The starting design is a 78-residue minibinder that lays two helices against a largely helical face of its target, a YqgF/RNase H-like domain-containing protein from the candidate phyla of bacteria.

Target sequence: MTVVLGIDWGSRMLGLAKVSLKENVIFPIGYLQNDGDLYFTLAGIIAQEKISQIVVGLPNKELAIQEKIQAFVKKLQMFVEIPVEYVGEDYTSVEAGAMLSEIQKDGTAYKKTLAKDTVAAMKILERWMMAN

Starting design: MSEIERLKKEIEALEKEMEELKEITFELLAEIRKNGDEEEGDKLAKKLYSNVGKIYLDLWQKVQEAKERIEELEEEAQ

Predicted structure:
Amino acid sequence: MTVVLGIDWGSRMLGLAKVSLKENVIFPIGYLQNDGDLYFTLAGIIAQEKISQIVVGLPNKELAIQEKIQAFVKKLQMFVEIPVEYVGEDYTSVEAGAMLSEIQKDGTAYKKTLAKDTVAAMKILERWMMAN
Amino acid sequence: MSEIERLKKEIEALEKEMEELKEITFELLAEIRKNGDEEEGDKLAKKLYSNVGKIYLDLWQKVQEAKERIEELEEEAQ
Repeated sequence: MTVVLGIDWGSRMLGLAKVSLKENVIFPIGYLQNDGDLYFTLAGIIAQEKISQIVVGLPNKELAIQEKIQAFVKKLQMFVEIPVEYVGEDYTSVEAGAMLSEIQKDGTAYKKTLAKDTVAAMKILERWMMAN
Repeated sequence: MSEIERLKKEIEALEKEMEELKEITFELLAEIRKNGDEEEGDKLAKKLYSNVGKIYLDLWQKVQEAKERIEELEEEAQ
């Protein structure tokens, strides 16, 4: 069973989502601060969710940010033995905000755990799924 | 003691456990990496992170739940 972790990397926060390729349903996981807890919580999430592949968003135009994301992936791979693939498109918090507002309209009680970063990670997985 | 004060104390205790776990893990990683067999050392380190990560994640989740509860209580007080 293939479960794919989507990561929206930011210098302050990471957004996380997953998809099971058997069911093709994207689920939010949450967000993490990009701090000293990061690699421990990621290793825990990967083990607990039985993640077998990781997809990370990579902006097309921001070389300095690209380098930071690639450094993050390189360090992450010291902690876990999982293939990482990039999705090379830009996304905006406007897209994430619109998706979050739509969820609230459907009567979802998600107020505090579904951040814009989490929604951005869900969008990364959507884009990856459409390309594969 | 108010529920907010109780939750803040709970967060403080959990975060201390998390820091302690990180410190011990870094010490163990340093010992593992003194191993002359880099491939076996890397495999052992990844197993350590997997097991420690699950414990760490459980503590981290409890902290998030407590923080969310505090936010709810602060909104109710406004």

The binder's first helix meets target Asp37 and Phe40. Its second helix also crosses these residues, reaching from target Met78 and Glu81 at one end to target Leu32 at the other. All structures here are predictions, and every shift in binding is a computer model's judgment of them rather than a measurement. Each variant changes the best binder so far, called the parent.

Q: Binder Phe26, on the first helix, rests against target Phe40, and binder Lys54, on the second, against target Ala47. What do Phe26→Met and Lys54→Leu do together?

A: Predicted binding is improved, and this variant becomes the parent. Met26 has no steady contact, while Leu54 touches target Ala47 and Gln48. Leucine may suit the small nonpolar alanine better than lysine does, though neither change is tested alone.

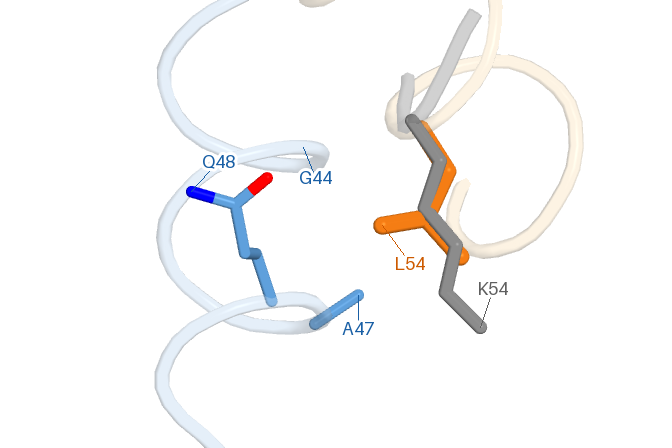
Lys54→Leu, with the old side chain gray, the new one orange, and target Gly44, Ala47 and Gln48 blue. Dashes in these pictures mark polar contacts in a single prediction; the discussion ignores those that don't recur across predictions.

Q: Binder Lys46 hydrogen-bonds to the backbone of target Gln77 and lies along target Met78 through Glu81. Binder Leu57 covers target Gly44 and Ile45. How does Lys46→Gln with Leu57→Ile fare?

A: The variant is predicted to bind far worse and is dropped. The model cannot place it reliably, so its contacts are unknown. Isoleucine branches near the backbone and may fit the target helix poorly, but the shorter glutamine could also contribute.

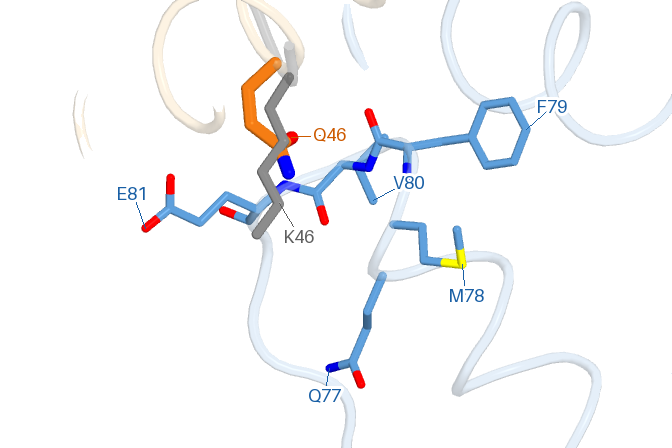
Lys46→Gln beside target Gln77 through Glu81.

Q: Binder Lys22 forms a salt bridge with target Asp37 and leans on target Phe40, while binder Lys46 follows target Gln77 through Glu81. What comes of Lys22→Tyr with Lys46→Leu?

A: By the model, this variant is much less likely to bind, so the parent stays. No dependable arrangement of the complex emerges. Removing two flexible, positive side chains near acidic target residues is a plausible cause.

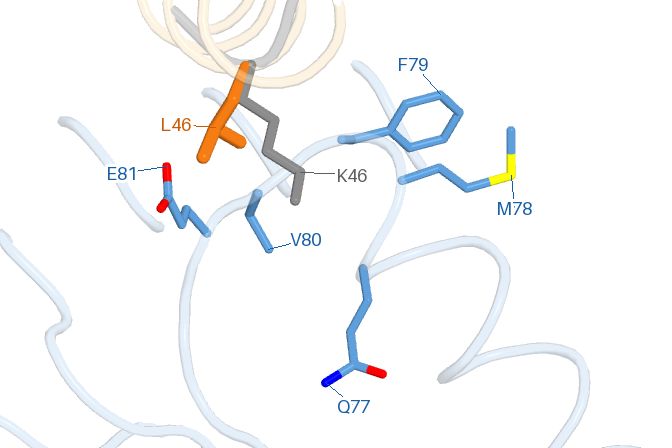
Lys46→Leu, laid onto the parent's pose, with target Gln77 through Glu81.

Q: Binder Ser50 grazes target Ala47, and binder Gly53 only just reaches target Phe40, Ala43 and Gly44. What happens with Ser50→Ile and Gly53→His?

A: The pair is computed to be strongly unfavorable and is not kept. The binder's position becomes uncertain. Small residues may be what lets the helices approach closely here, so light contact need not mean spare room.

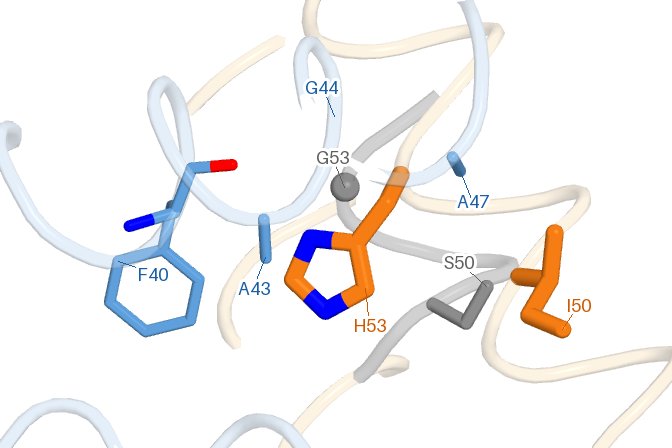
Gly53→His and Ser50→Ile with target Phe40, Ala43, Gly44 and Ala47.

Q: The binder's own Gly36 sits in a loop, with no steady target contact. What is the effect of Gly36→His?

A: Predicted binding is essentially unchanged, and the parent keeps its glycine. Histidine finds no lasting partner either, probably because this position lies away from the interface.

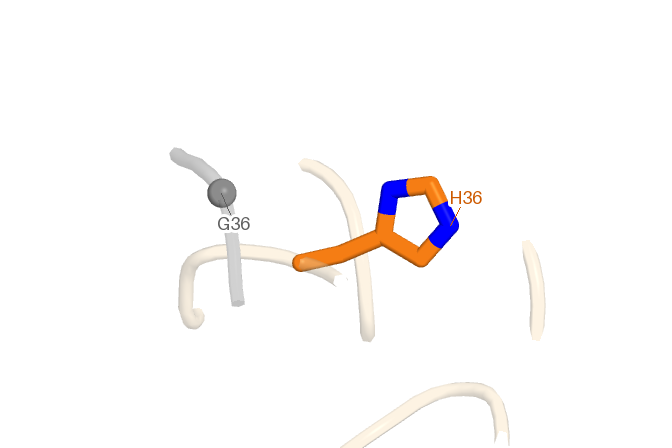
Gly36→His on the binder, with no target residue near enough to draw.

Q: Binder Lys22 engages target Asp37 and Phe40, whereas binder Gln64, on the second helix, has no consistent contact. How do Lys22→Leu and Gln64→Met perform?

A: Predicted binding is greatly reduced, and both are discarded. There is no trustworthy structure to inspect. Suspicion falls on position 22, the one at the interface, where leucine lacks lysine's reach and polar tip.

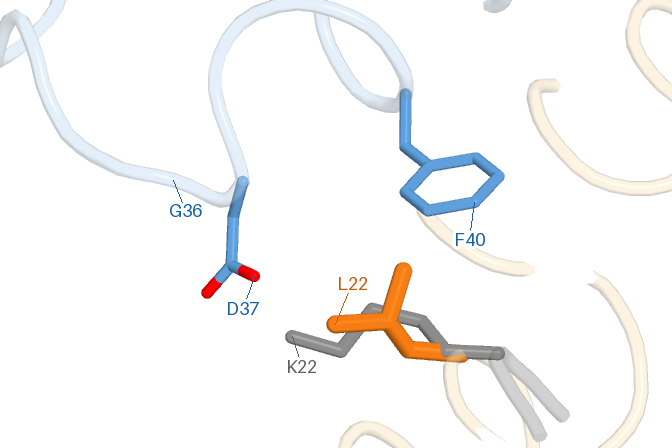
Lys22→Leu near target Gly36, Asp37 and Phe40.

Q: Binder Tyr56 hydrogen-bonds to target Asp37 and lies against target Phe40 and Thr41, sharing the first two partners with binder Lys22. What follows from Lys22→Met with Tyr56→His?

A: The parent stands, as this variant is predicted to bind much worse. The model settles on no convincing placement. Methionine has no charge and histidine has a smaller ring, so the same target patch may lose support from both binder helices.

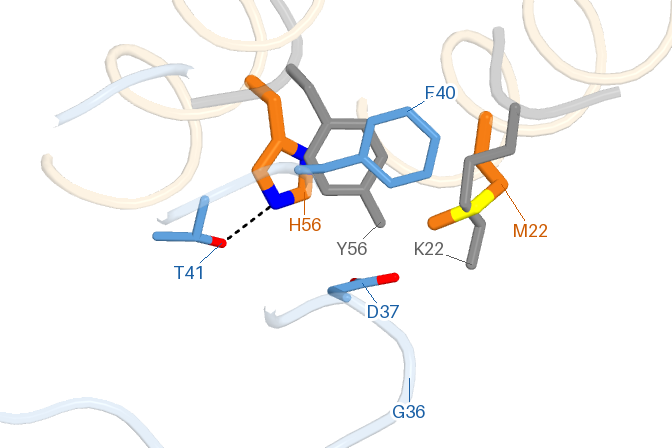
Tyr56→His and Lys22→Met with target Gly36, Asp37, Phe40 and Thr41.

Q: Binder Tyr49 contacts target Phe40 and Phe79, and binder Tyr56 contacts target Asp37, Phe40 and Thr41. What about Tyr49→Gly with Tyr56→Leu?

A: These changes are computed to be highly unfavorable and are left behind. How the variant would sit is unclear. It loses two aromatic rings around target Phe40, and glycine tends to loosen helices, either of which could explain the result.

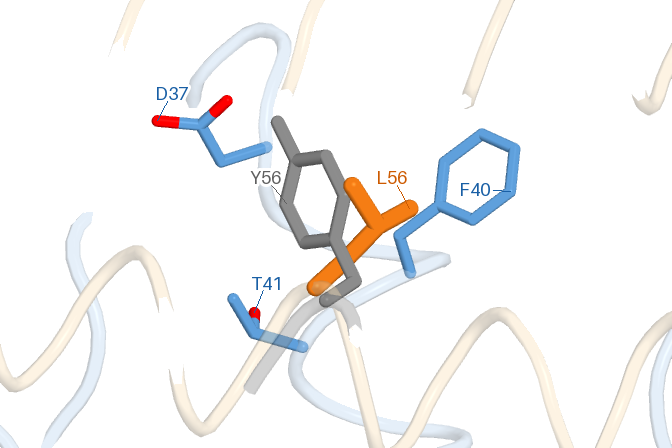
Tyr56→Leu, laid onto the parent's pose, with target Asp37, Phe40 and Thr41.

Q: Binder Asn51, on the second helix, makes no regular contact with the target. What does Asn51→Lys do?

A: The variant is more likely to bind, by the model, and becomes the parent. Lys51 has no steady contact either, although binder Tyr49 now reaches target Ala43. The contacts do not clearly explain the gain; lysine's greater helix preference or its charge may help.

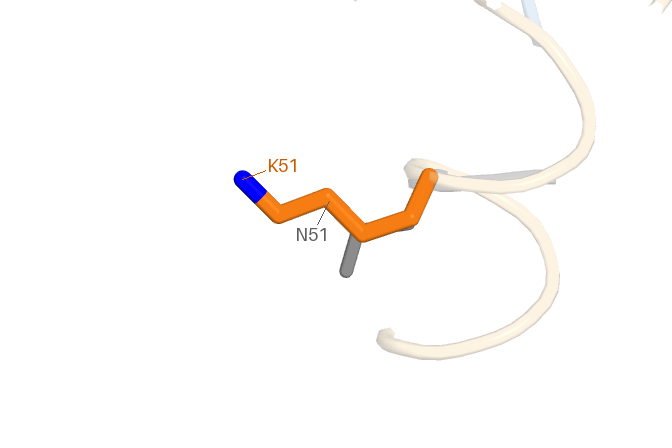
Asn51→Lys, with no target residue close enough to show.

Q: Binder Leu54 touches target Ala47 and Gln48, and binder Leu57 now meets target Thr41, Gly44, Ile45 and Tyr110. How does Leu54→Ile with Leu57→Arg turn out?

A: Predicted binding is sharply reduced, so both leucines stay. The complex cannot be modelled with confidence. Arginine probably brings too much length and charge to a close, largely nonpolar contact, though the isoleucine may share the blame.

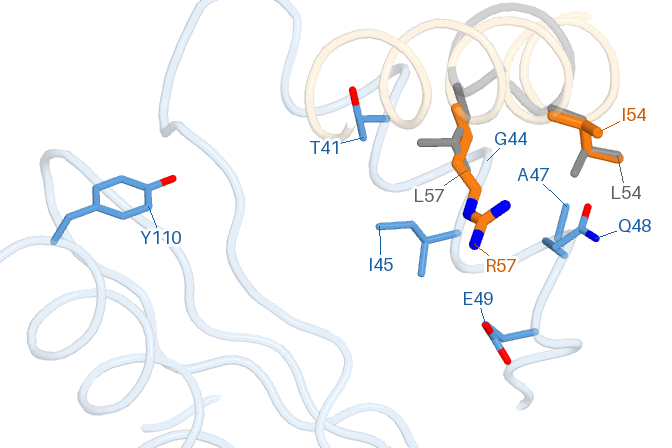
Leu57→Arg and Leu54→Ile among target Thr41, Gly44, Ile45, Ala47, Gln48 and Tyr110.

Q: Binder Tyr49 now nestles among target Tyr39, Phe40, Ala43 and Phe79, while binder Tyr56 still hydrogen-bonds to target Asp37. What results from Tyr49→Phe and Tyr56→Glu?

A: The model finds binding far less likely, and the variant is set aside. It yields no reliable contacts. Phenylalanine removes only a hydroxyl, so the likelier cause is glutamate, which replaces a ring with a negative charge beside target Asp37.

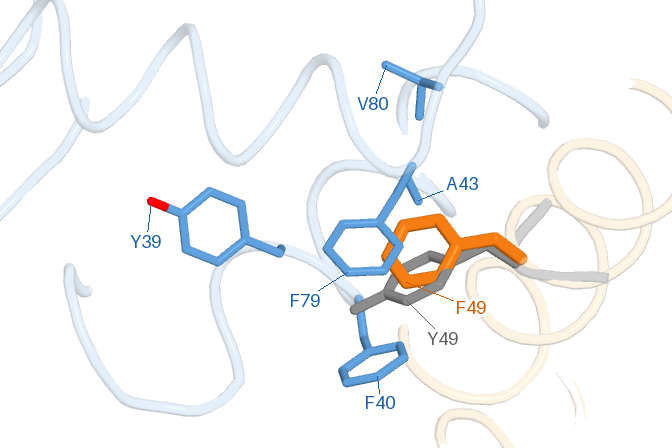
Tyr49→Phe with target Tyr39, Phe40, Ala43, Phe79 and Val80.

Q: In this parent, binder Met26 touches target Phe40, and binder Leu29, a turn further along, has no steady partner. What do Met26→Glu and Leu29→Val bring?

A: The variant is predicted to bind far better and takes over as parent. Glu26 still touches target Phe40, and Val29 still lacks a steady contact. Binder Lys22 trades its salt bridge with target Asp37 for a hydrogen bond to the backbone of target Gly36, and binder Tyr49 exchanges target Ala43 for Met78. A subtle reseating of the helices may be responsible, but neither change can be credited alone.

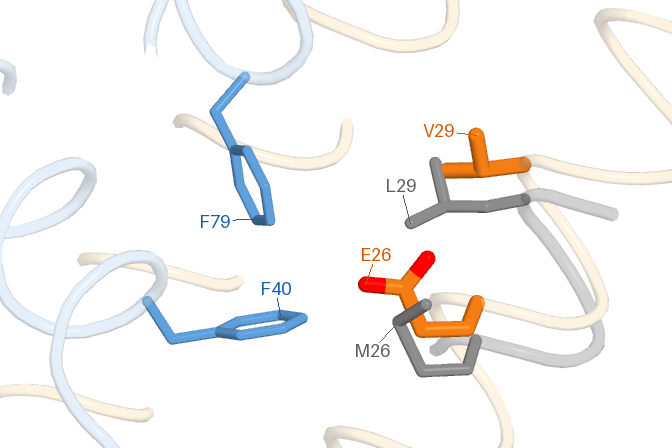
Met26→Glu and Leu29→Val with target Phe40 and Phe79.

Q: Binder Ser50 brushes target Ala47, and binder Leu57 sits over target Thr41, Gly44 and Ile45. What is the result of Ser50→Tyr with Leu57→Ala?

A: The combination is computed to be very unfavorable and is not adopted. Tyr50 rests on target Ala47, while Ala57 touches target Gly44 and Gln48 but misses Thr41 and Ile45. Binder Trp60 loses target Asp37, and binder Glu19 brings a like charge near it. Although binder Lys22 regains its salt bridge, that apparently cannot offset the lost packing.

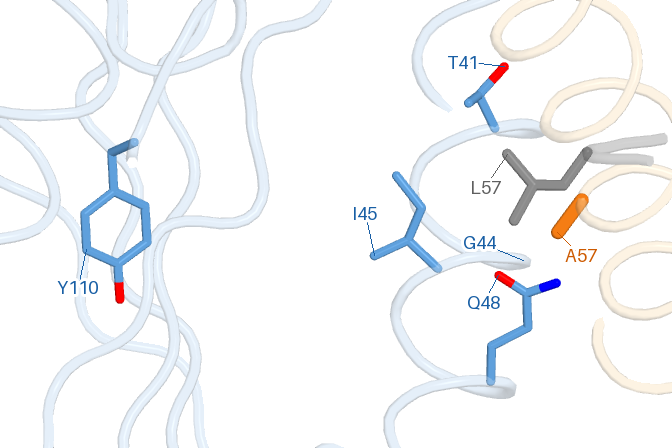
Leu57→Ala with target Thr41, Gly44, Ile45, Gln48 and Tyr110.

Q: Binder Lys46 hydrogen-bonds to the backbone of target Gln77, and binder Tyr56 to target Asp37. How do Lys46→Arg and Tyr56→Phe compare?

A: Predicted binding is about the same, and the parent is retained. Arg46 keeps the backbone bond and most neighboring contacts. Phe56 stays against target Asp37 and Phe40 without a hydrogen bond, suggesting that the ring matters more than the hydroxyl. Near target Asp37, binder Lys22 recovers its salt bridge and binder Glu19 adds a like charge, effects that may cancel.

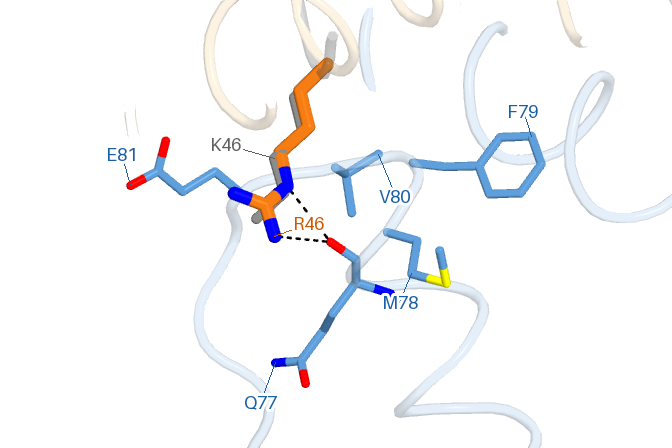
Lys46→Arg alongside target Gln77 through Glu81.

Q: Binder Met18, on the first helix, only skims target Asp37, and binder Lys46 runs along target Gln77 through Glu81. Where do Met18→Lys and Lys46→Met lead?

A: By the model, the variant is about as likely to bind as the parent, which stays. Lys18 forms a salt bridge with target Asp37, though binder Glu15 also comes near that acid. Met46 loses the backbone bond but still lines target Met78 through Glu81, while binder Tyr49 loses target Met78. Gains and losses may balance, or a long, flexible side chain may suffice at position 46.

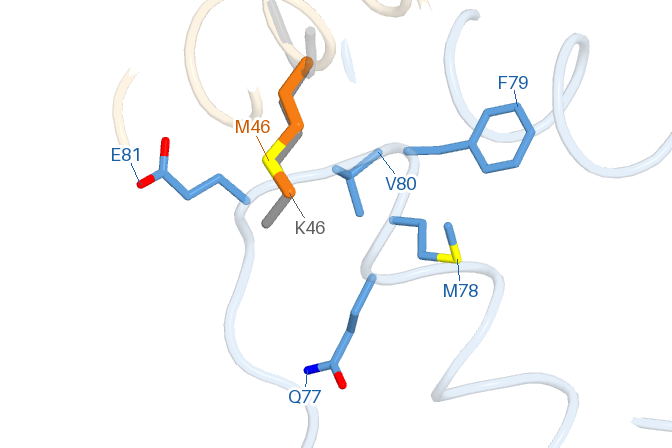
Lys46→Met next to target Gln77 through Glu81.

Q: Binder Thr25 lies against target Phe40, and binder Gln61, on the second helix, has a glancing contact with target Tyr110. What do Thr25→Val and Gln61→Pro produce?

A: The variant is predicted to bind much worse and is not carried forward. Val25 keeps target Phe40, and Pro61 has no steady contact. Binder Lys22 regains its salt bridge, but binder Tyr49 loses target Met78 and binder Tyr56 loses target Thr41. Proline probably distorts the helix carrying both tyrosines, though its effect is not isolated.

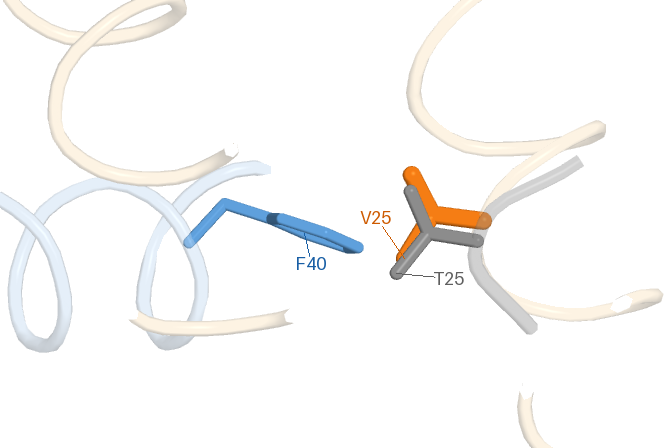
Thr25→Val beside target Phe40.

The best design overall carries Phe26→Glu (by way of methionine), Leu29→Val, Asn51→Lys and Lys54→Leu. It is predicted to bind far better than the start, with a confidently modelled interface.

Final design: MSEIERLKKEIEALEKEMEELKEITEELVAEIRKNGDEEEGDKLAKKLYSKVGLIYLDLWQKVQEAKERIEELEEEAQ

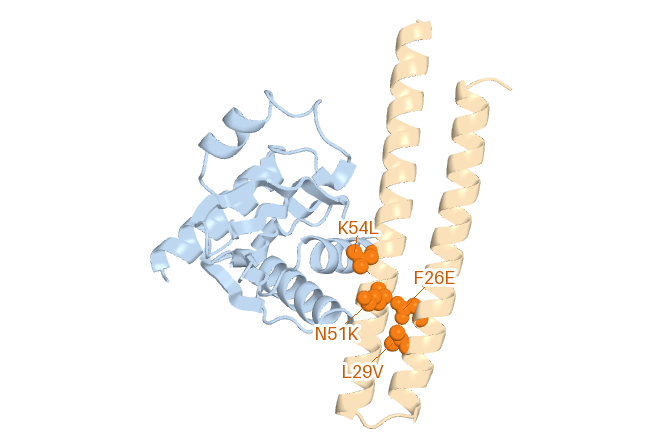
The final complex, with the target pale blue, the binder pale orange, and side chains that differ from the start as orange spheres.

The predictions favor a binder that surrounds target Phe40, here using Lys22, Thr25, Glu26, Tyr49, Val52 and Tyr56. They favor aromatic rings at binder positions 49 and 56, and lysine at 22, which can reach target Asp37 or the neighboring backbone. Binder leucines at 54 and 57 suit the target helix from Thr41 to Gln48, and binder Trp60, never varied, covers target Leu32, Asp37, Thr41 and Tyr110. At the other end, binder Arg33 and Lys46 hydrogen-bond to the backbones of target Met78 and Gln77 respectively, with arginine or methionine apparently tolerated at 46. Outside the direct contacts, the model prefers binder Lys51, and Val29 when paired with Glu26.

The predictions disfavor bulk at binder positions 50 and 53, replacing Lys22 or Leu57, an acid at 56, and proline in the second helix. Each of these cautions rests on paired changes, so the part played by any single residue remains an inference.